Changing a nanobody against a bacterial DUF1318 protein

An arginine stood in the middle of a helical site on our target, a bacterial DUF1318 domain-containing protein. It offered the starting nanobody a charge to pair with, hydrogen bonds to accept and a long side chain to lean against. Every structure here was predicted, and every binding outcome was computed from the modelled interface, not measured.

The target: MNRKGYLFWIMAALLATSFLFSTPVFAGDIKARMKSRLPKIVQLKAKGVIGETNDGFLAFVGAQKAEQDLVAAENEDRKKVYQAIAKQQGTSAKVVGQRRALQIAEKAQPGEWLQDAGGKWYRK

The starting nanobody: QLQLVESGGGLVQAGGSLRLSCTASGSTFRMGWFRQGPGKEREFVAYIATSNGRTYYADSVKGRFTISRDNAKNTLYLQMNSLKSEDTAVYYCAAETDVDTLSLVWGKGTRVTVSS

Modelled complex:
């Protein structure tokens, strides 16, 4: 059940970046890396180890720092995607990430950790 | 094809107020305002999610601007209070028309000039 929602989310995110063909050099590699990380990200979110920030990044919610390298790699790829979209849309990567955070919050499963506009953590 | 039509721009003295409107011709998921000042890059102003009314503001306008939406009229508003000369810009309505993309449809813009 939850996997259909996440697959839909990933497909939509990848379609948005594929529409912006202005960054073809690494678009395929980023897409593949993000897809490969998704199952672990879903598990970490379900365990409450990570949540989504209000600017579109993964962050550790508590003291447990499982899979730090995976989380860092995902955030690096998200930053590249946000930068590419920002350049095409005439805005900043920060703003694009904030828009993504709103989409993520609307689609998040009950119990997932999110941040409000002020940066306070809450569970959906 | 979705069309966005802005209105309500004009000349206003510093400290004054202005309300912008944007009427959408079809369904939207999230809507917002961006602006582009003279010689500047376009920047985010405010955004509202259609489903739950959650709002987000750029730090430069927080406390002075209020974004709202009238679902019955399919119209987005930006109430701008305590206007400053640095708020002078073309203000663009933008909308997300796809559930899971970051693509935007843009209006043609409405000009706001804040005189000192």
């Amino acid at each position: 059940m939850n996997r259909k929602g996440y697959l839909f989310w990933i497909m939509a995110a990848l379609l948005a970046t594929s529409f912006l063909f202005s960054t073809p050099v690494f678009a395929g590699d980023i897409k593949a890396r993000m897809k490969s990380r998704l199952p672990k990200i879903v598990q970490l979110k379900a365990k409450g180890v990570i949540g989504e920030t209000n600017d579109g990044f993964l962050a550790f919610v508590g003291a447990q720092k499982a899979e730090q390298d995976l989380v860092a790699a995902e955030n690096e790829d998200r930053k590249k995607v946000y930068q590419a979209i920002a350049k095409q849309q005439g805005t900043s990567a920060k703003v694009v990430g904030q828009r993504r955070a709103l989409q993520i919050a609307e689609k998040a499963q009950p119990g997932e950790w999110l941040q409000d506009a002020g940066g306070k953590w809450y569970r959906k | 094809q979705l069309q966005l039509v802005e209105s309500g721009g004009g000349l206003v003295q510093a400290g004054g107020s202005l309300r912008l409107s944007c009427t959408a011709s079809g369904s939207t998921f999230r809507m917002g305002w961006f602006r582009q000042g003279p010689g500047k890059e376009r920047e985010f102003v405010a955004y509202i999610a259609t489903s739950n009314g959650r709002t987000y503001y750029a730090d430069s306008v927080k406390g002075r601007f209020t974004i709202s939406r009238d679902n019955a009229k399919n119209t987005l508003y930006l109430q701008m209070n305590s206007l400053k000369s640095e708020d002078t810009a073309v203000y663009y309505c933008a909308a997300e028309t796809d559930v899971d993309t970051l693509s935007l449809v843009w209006g043609k813009g409405t000009r706001v000039t804040v005189s000192s």

With each chain numbered sequentially, not by an antibody scheme, that arginine was target R99. Binder E96 formed a salt bridge with it, and binder Y47, L102 and L104 gathered around it.

Trial 1 was Y47->E + R54->H + D100->M + L104->W. Binder Y47 had touched target R99 and L102, R54 target L102, D100 target K107, and L104 target Q89 and R99. Against the template, meaning the best design so far, the predicted outcome was a large loss. No reliable pose emerged, and the four changes could not be judged separately.

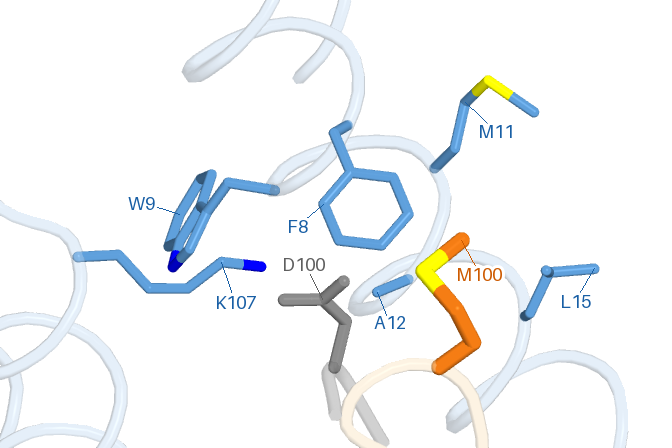
D100->M overlaid on the template's pose near target K107, with the old side chain gray, the new one orange and target residues blue. Each close-up shows one of several predicted models, with close polar atoms joined by dashes; some don't hold up in repeat predictions, and the text doesn't count them.

Trial 2, E96->K + D100->Q, replaced the binder's acidic partners for target R99 and K107. This variant was predicted to lose much of its affinity, and its placement was uncertain. Removing two salt bridges while bringing a lysine toward an arginine probably spoiled the charge match.

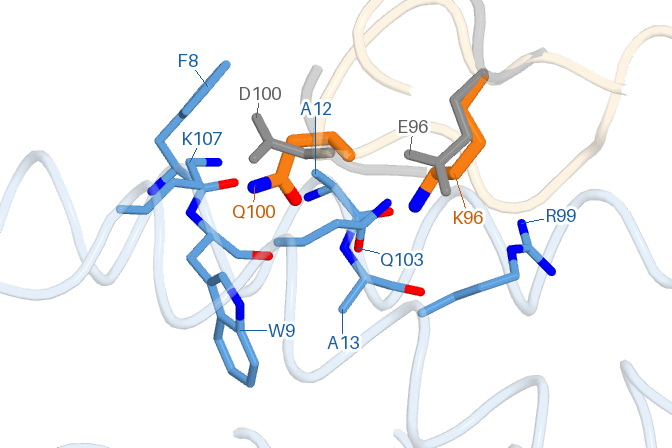
E96->K + D100->Q overlaid on the template's pose, with target R99, Q103 and K107.

Trial 3 was D98->G + V99->P. Binder D98 had no lasting contact, and V99 only grazed target Q103 and K107. This binder was expected to bind more avidly than the template, and replaced it. Neither new residue held the target, but binder L102 gained contact with target V96, and binder W106 with target Q89. Glycine and proline may have helped by reshaping the loop.

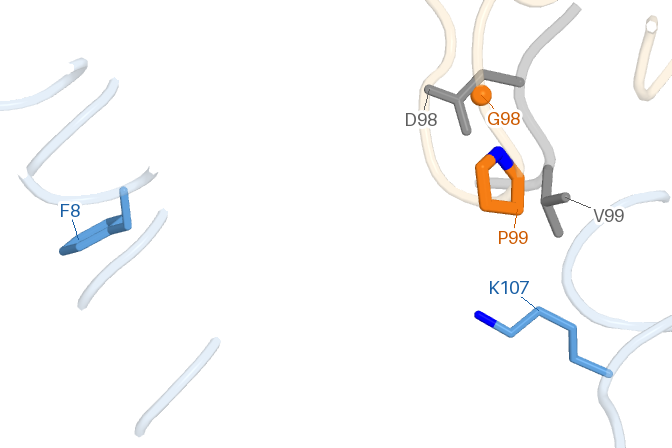
D98->G + V99->P, with target F8 and K107.

Trial 4 was A49->K + S103->T. Binder A49 had no steady partner, while S103 brushed target Q89 and R99. Relative to the template, the pair seemed in the model to disfavor complex formation. K49 made a salt bridge with target E106, but the pose shifted, parting binder S51 from target E106 and binder Y56 from target Q98. The rearrangement may have cost more than the new contacts returned.

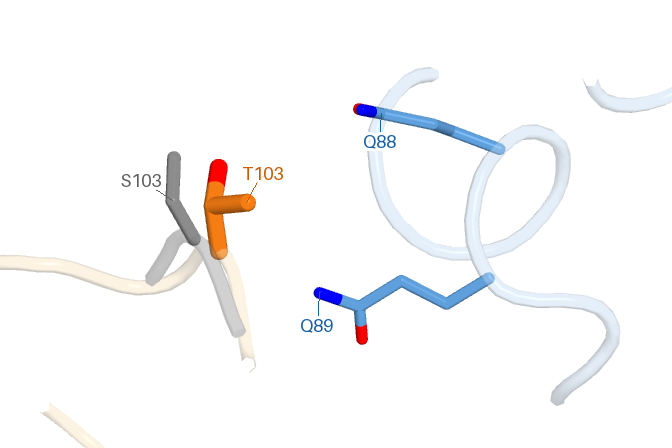
S103->T, with target Q88 and Q89.

Trial 5, N52->Y + L104->Q, changed a binder asparagine without steady contacts and the leucine lying against target Q89 and R99. The computed consequence was greatly weakened binding. No convincing complex formed, perhaps because glutamine suited that spot poorly, though the tyrosine could also have mattered.

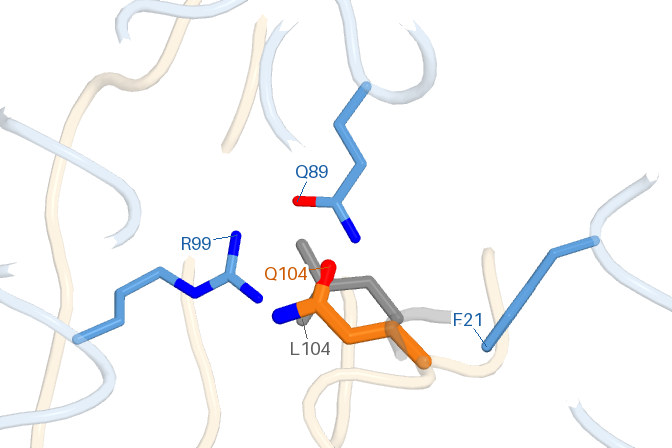
L104->Q, with target F21, Q89 and R99.

Trial 6 was Y47->R + T50->R + Y56->P + L102->V. Binder Y47 had touched target R99, Y56 target Q98, and T50 nothing consistently. Binder L102 had nestled among target Y82, I85, V96, R99 and R100. The predicted outcome against the template was a large loss, with no dependable pose. A shorter side chain in that pocket and added positive charge near target R99 were both plausible causes.

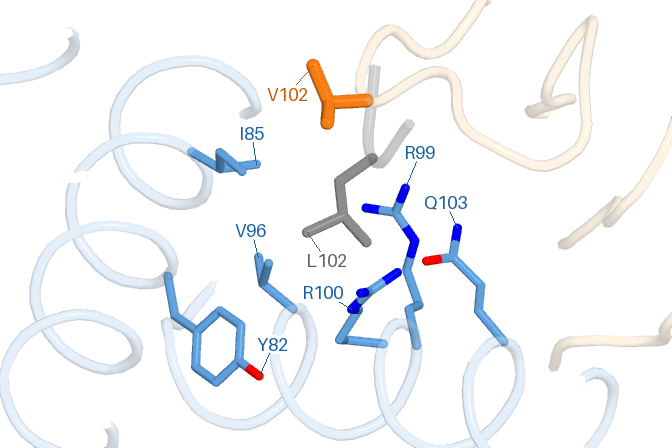
L102->V overlaid on the template's pose, with target Y82, I85, V96, R99 and R100.

Trial 7, L102->P + L104->I, changed the same pocket leucine, whose backbone hydrogen-bonded to target Q89 and R99, and the binder leucine resting on those two residues. The variant's predicted affinity fell sharply, and it found no clear pose. Proline restricts the backbone and lacks an amide hydrogen, so it may have distorted this stretch.

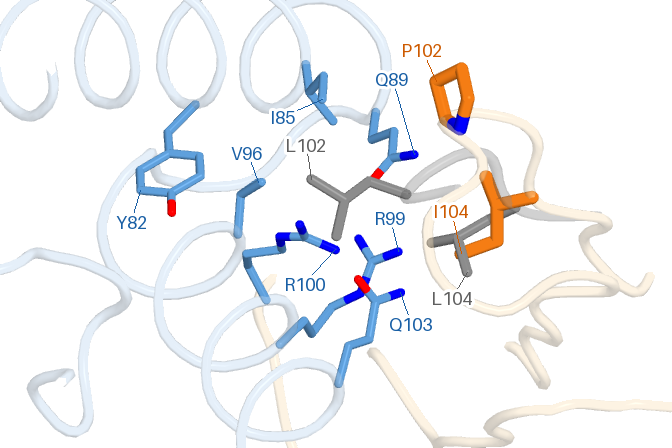
L102->P + L104->I overlaid on the template's pose, with target I85, Q89, R99 and R100.

Trial 8 was Y56->Q + L104->Q, at the binder's contacts with target Q98 and with target Q89 and R99, respectively. This binder was expected to bind far less avidly than the template. It could not be placed with confidence, possibly because two packing side chains had become flexible and polar.

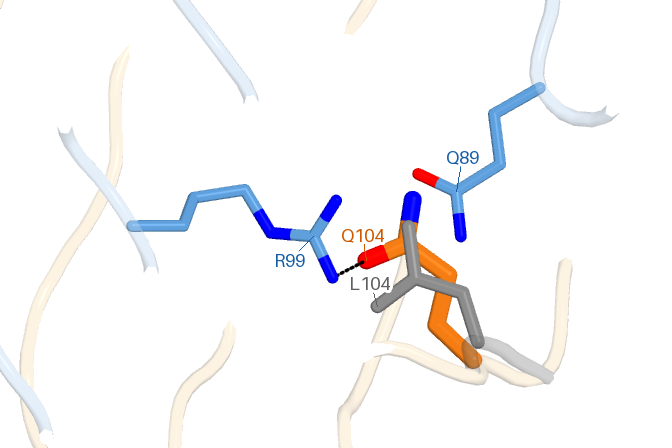
L104->Q, with target Q89 and R99.

Trial 9 was A49->K + T101->S + S103->T + L104->A. Binder A49 had been free of the target, T101 had a backbone hydrogen bond with target Q103, and S103 skimmed target Q89 and R99, where L104 rested. In the model, the set seemed to favor complex formation, and it became the template. In a shifted pose, K49 paired with target E106, S101 kept its bond, and T103 settled against target Q89. A104 touched target R99 and made a backbone hydrogen bond to target Q89. Since trial 4 had tested the other two changes, the difference lay with S101, A104 or both; perhaps the small alanine let the backbone approach.

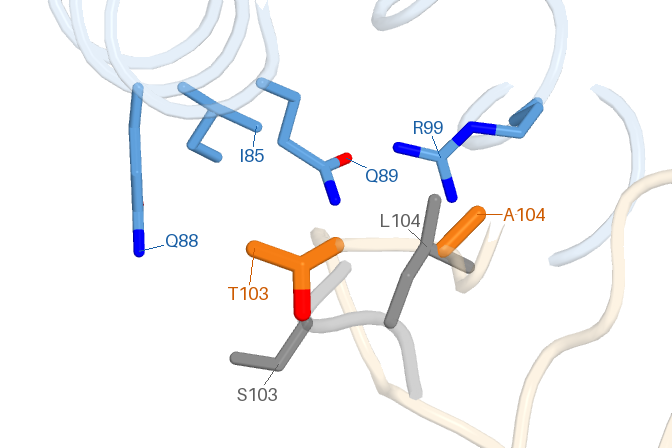
S103->T + L104->A, with target I85, Q88, Q89 and R99.

Trial 10 was E96->T + L102->I. Binder E96 had bonded to target R99 and Q103, while binder L102 touched target R100 and held R99 through its backbone. The computed consequence was much weaker binding, without a trustworthy pose. Threonine could not supply the salt bridge, and isoleucine's different branching may have fitted badly.

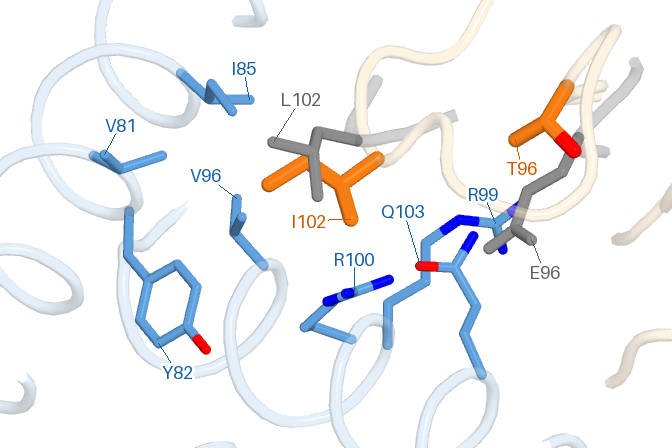
E96->T + L102->I, with target I85, R99, R100 and Q103.

Trial 11, R30->Y + E96->W, replaced the binder's salt-bridge partners for target E106 and R99, both of which also met target Q103. Compared with the template, the predicted outcome was a large loss. Both rings lay against target R99, and Y30 hydrogen-bonded to target E106, but binder S101 lost its bond to target Q103. Aromatic packing apparently did not make up for the charge pairs.

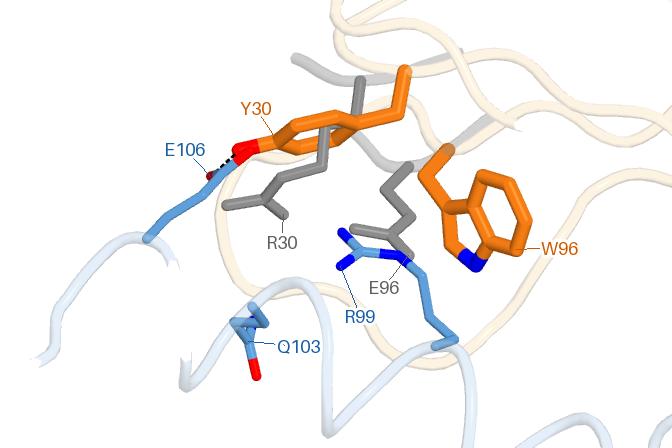
R30->Y + E96->W, with target R99, Q103 and E106.

Trial 12 was Y47->W + D100->R. Binder Y47 had touched target R99 and L102, and binder D100 had bridged target R100 and K107. The variant was predicted to lose affinity. W47 retained only target L102, and the new arginine sat near target K107, probably turning attraction into repulsion.

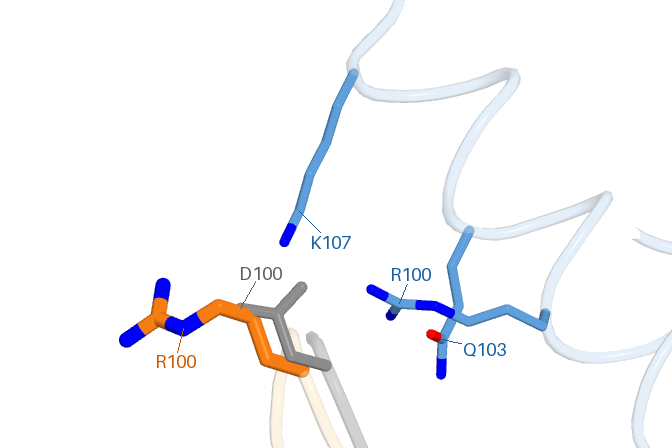
D100->R, with target R100, Q103 and K107.

Trial 13 was K49->A + E96->D + S101->T + A104->L. Binder K49 and E96 had paired with target E106 and R99, while S101 and A104 had backbone bonds with target Q103 and Q89. This binder was expected to bind far less avidly than the template, and no credible pose appeared. It differed from the trial 3 design only by E96->D, suggesting that the shorter acid served poorly in that setting.

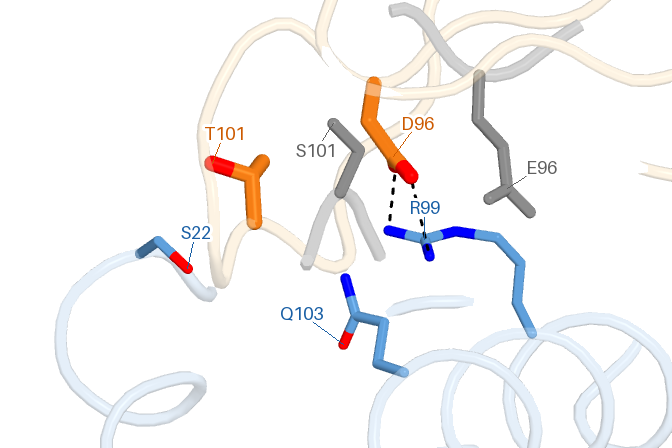
E96->D + S101->T, with target S22, R99 and Q103.

Trial 14 was R30->H + T50->V. Binder R30 had touched target Q103 and paired with target E106; T50 had no steady contact. The changes seemed to favor the modelled complex, and were carried into the template. H30 only grazed those two residues and V50 made no lasting contact, but binder Y56 gained target A105 and a hydrogen bond to target E106. Binder E96 also packed against target Q103, while Y47 left target R99. Withdrawing the arginine may have freed target E106 for the tyrosine, though neither change was tested alone.

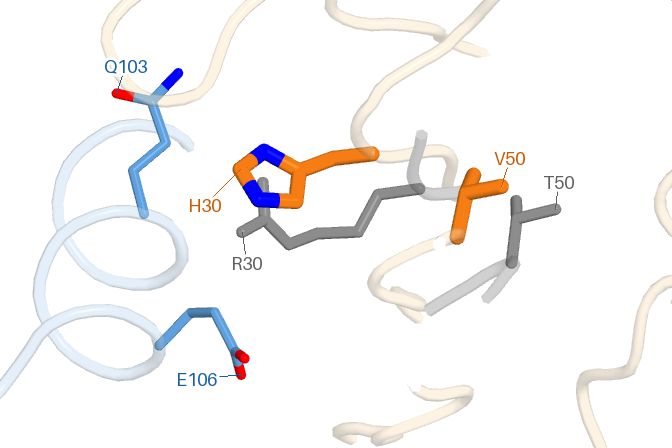
R30->H + T50->V, with target Q103 and E106.

Trial 15 was N52->Q + A104->R. Binder N52 had scarcely reached target E106, and A104 had sat against target Q89 and R99. The computed consequence was severely weakened binding, with no settled pose. A long cation beside target R99 probably brought both crowding and repulsion.

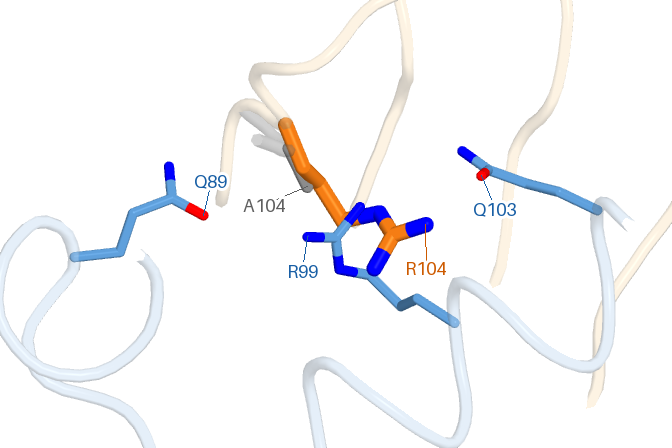
A104->R overlaid on the template's pose, with target Q89, R99 and Q103.

Trial 16 was H30->R + K49->A + N52->G + E96->D. Binder H30 and N52 had brushed target E106, K49 had paired with it, and E96 had held target R99 and Q103. The predicted outcome against the template was a loss. R30 took over the bridge to target E106, and D96 kept both polar bonds but no longer packed against target Q103. Binder Y56 lost target A105 and E106, and binder D100 lost its bridge to target R100, which together may explain the decline.

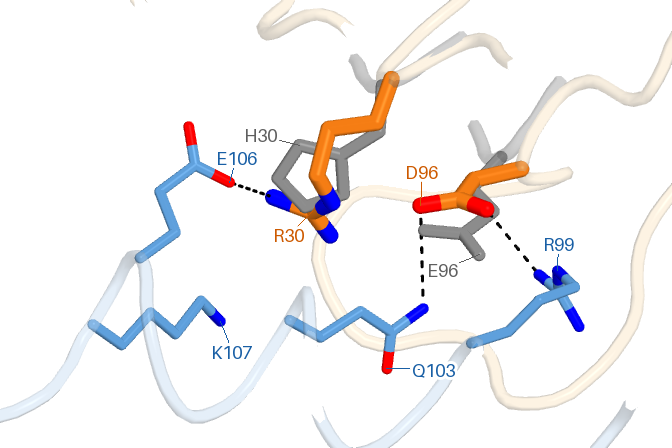
H30->R + E96->D, with target R99, Q103, E106 and K107.

Trial 17 was Y47->M + E96->Y + S101->Q + A104->Q. Binder Y47 had touched target L102, and the other three had held target Q89, R99 and Q103 between them. The variant was predicted to lose a great deal of affinity. It adopted a different pose, with the new residues meeting target L38, P39, V42, K45 and Q109, presumably because the grip around target R99 was gone.

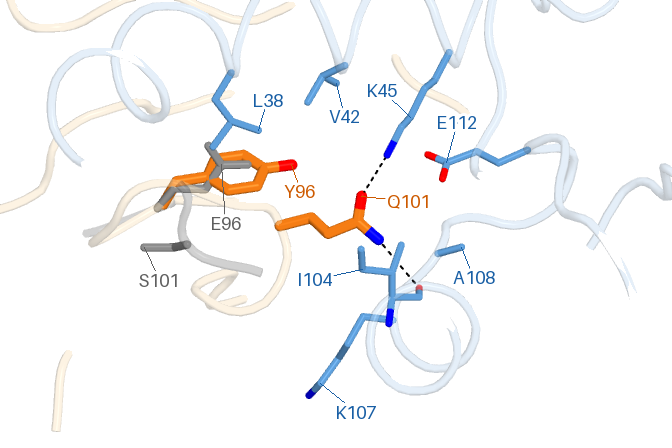
E96->Y + S101->Q, with the old binder overlaid on the new pose near target L38, V42 and K45.

The best design overall came from trial 14. It carried R30->H + A49->K + T50->V + D98->G + V99->P + T101->S + S103->T + L104->A and was predicted to bind far better than the start, with moderate confidence in its interface.

Its sequence: QLQLVESGGGLVQAGGSLRLSCTASGSTFHMGWFRQGPGKEREFVAYIKVSNGRTYYADSVKGRFTISRDNAKNTLYLQMNSLKSEDTAVYYCAAETGPDSLTAVWGKGTRVTVSS

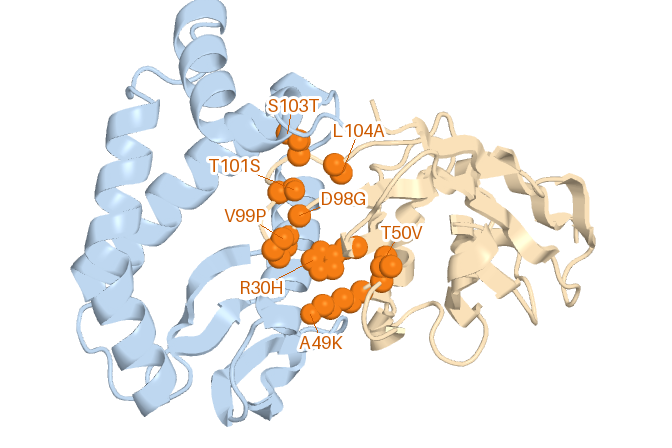
The whole final complex, with the target pale blue, the binder pale orange and side chains that differ from the start as orange spheres.

So what did this target want? The predictions favored matched charges: glutamate at binder position 96 for target R99 and Q103, aspartate at 100 for target R100 and K107, and binder K49, R54 and Y56 around target E106. They favored leucine at binder 102, against target I85, and small residues at 101 and 104, in a loop making backbone hydrogen bonds with target Q89, R99 and Q103. The binder's aromatic F34, F44, Y47, Y56 and W106 covered the nonpolar target V95 and L102.

The predictions disfavored variants that replaced binder E96 or L102, put arginine at binder 100 or 104, or put glutamine or tryptophan at 104. Because changes always came in groups, these preferences remained inferences, and the same new salt bridge appeared in both a predicted loss and a predicted gain, depending on the loop that came with it.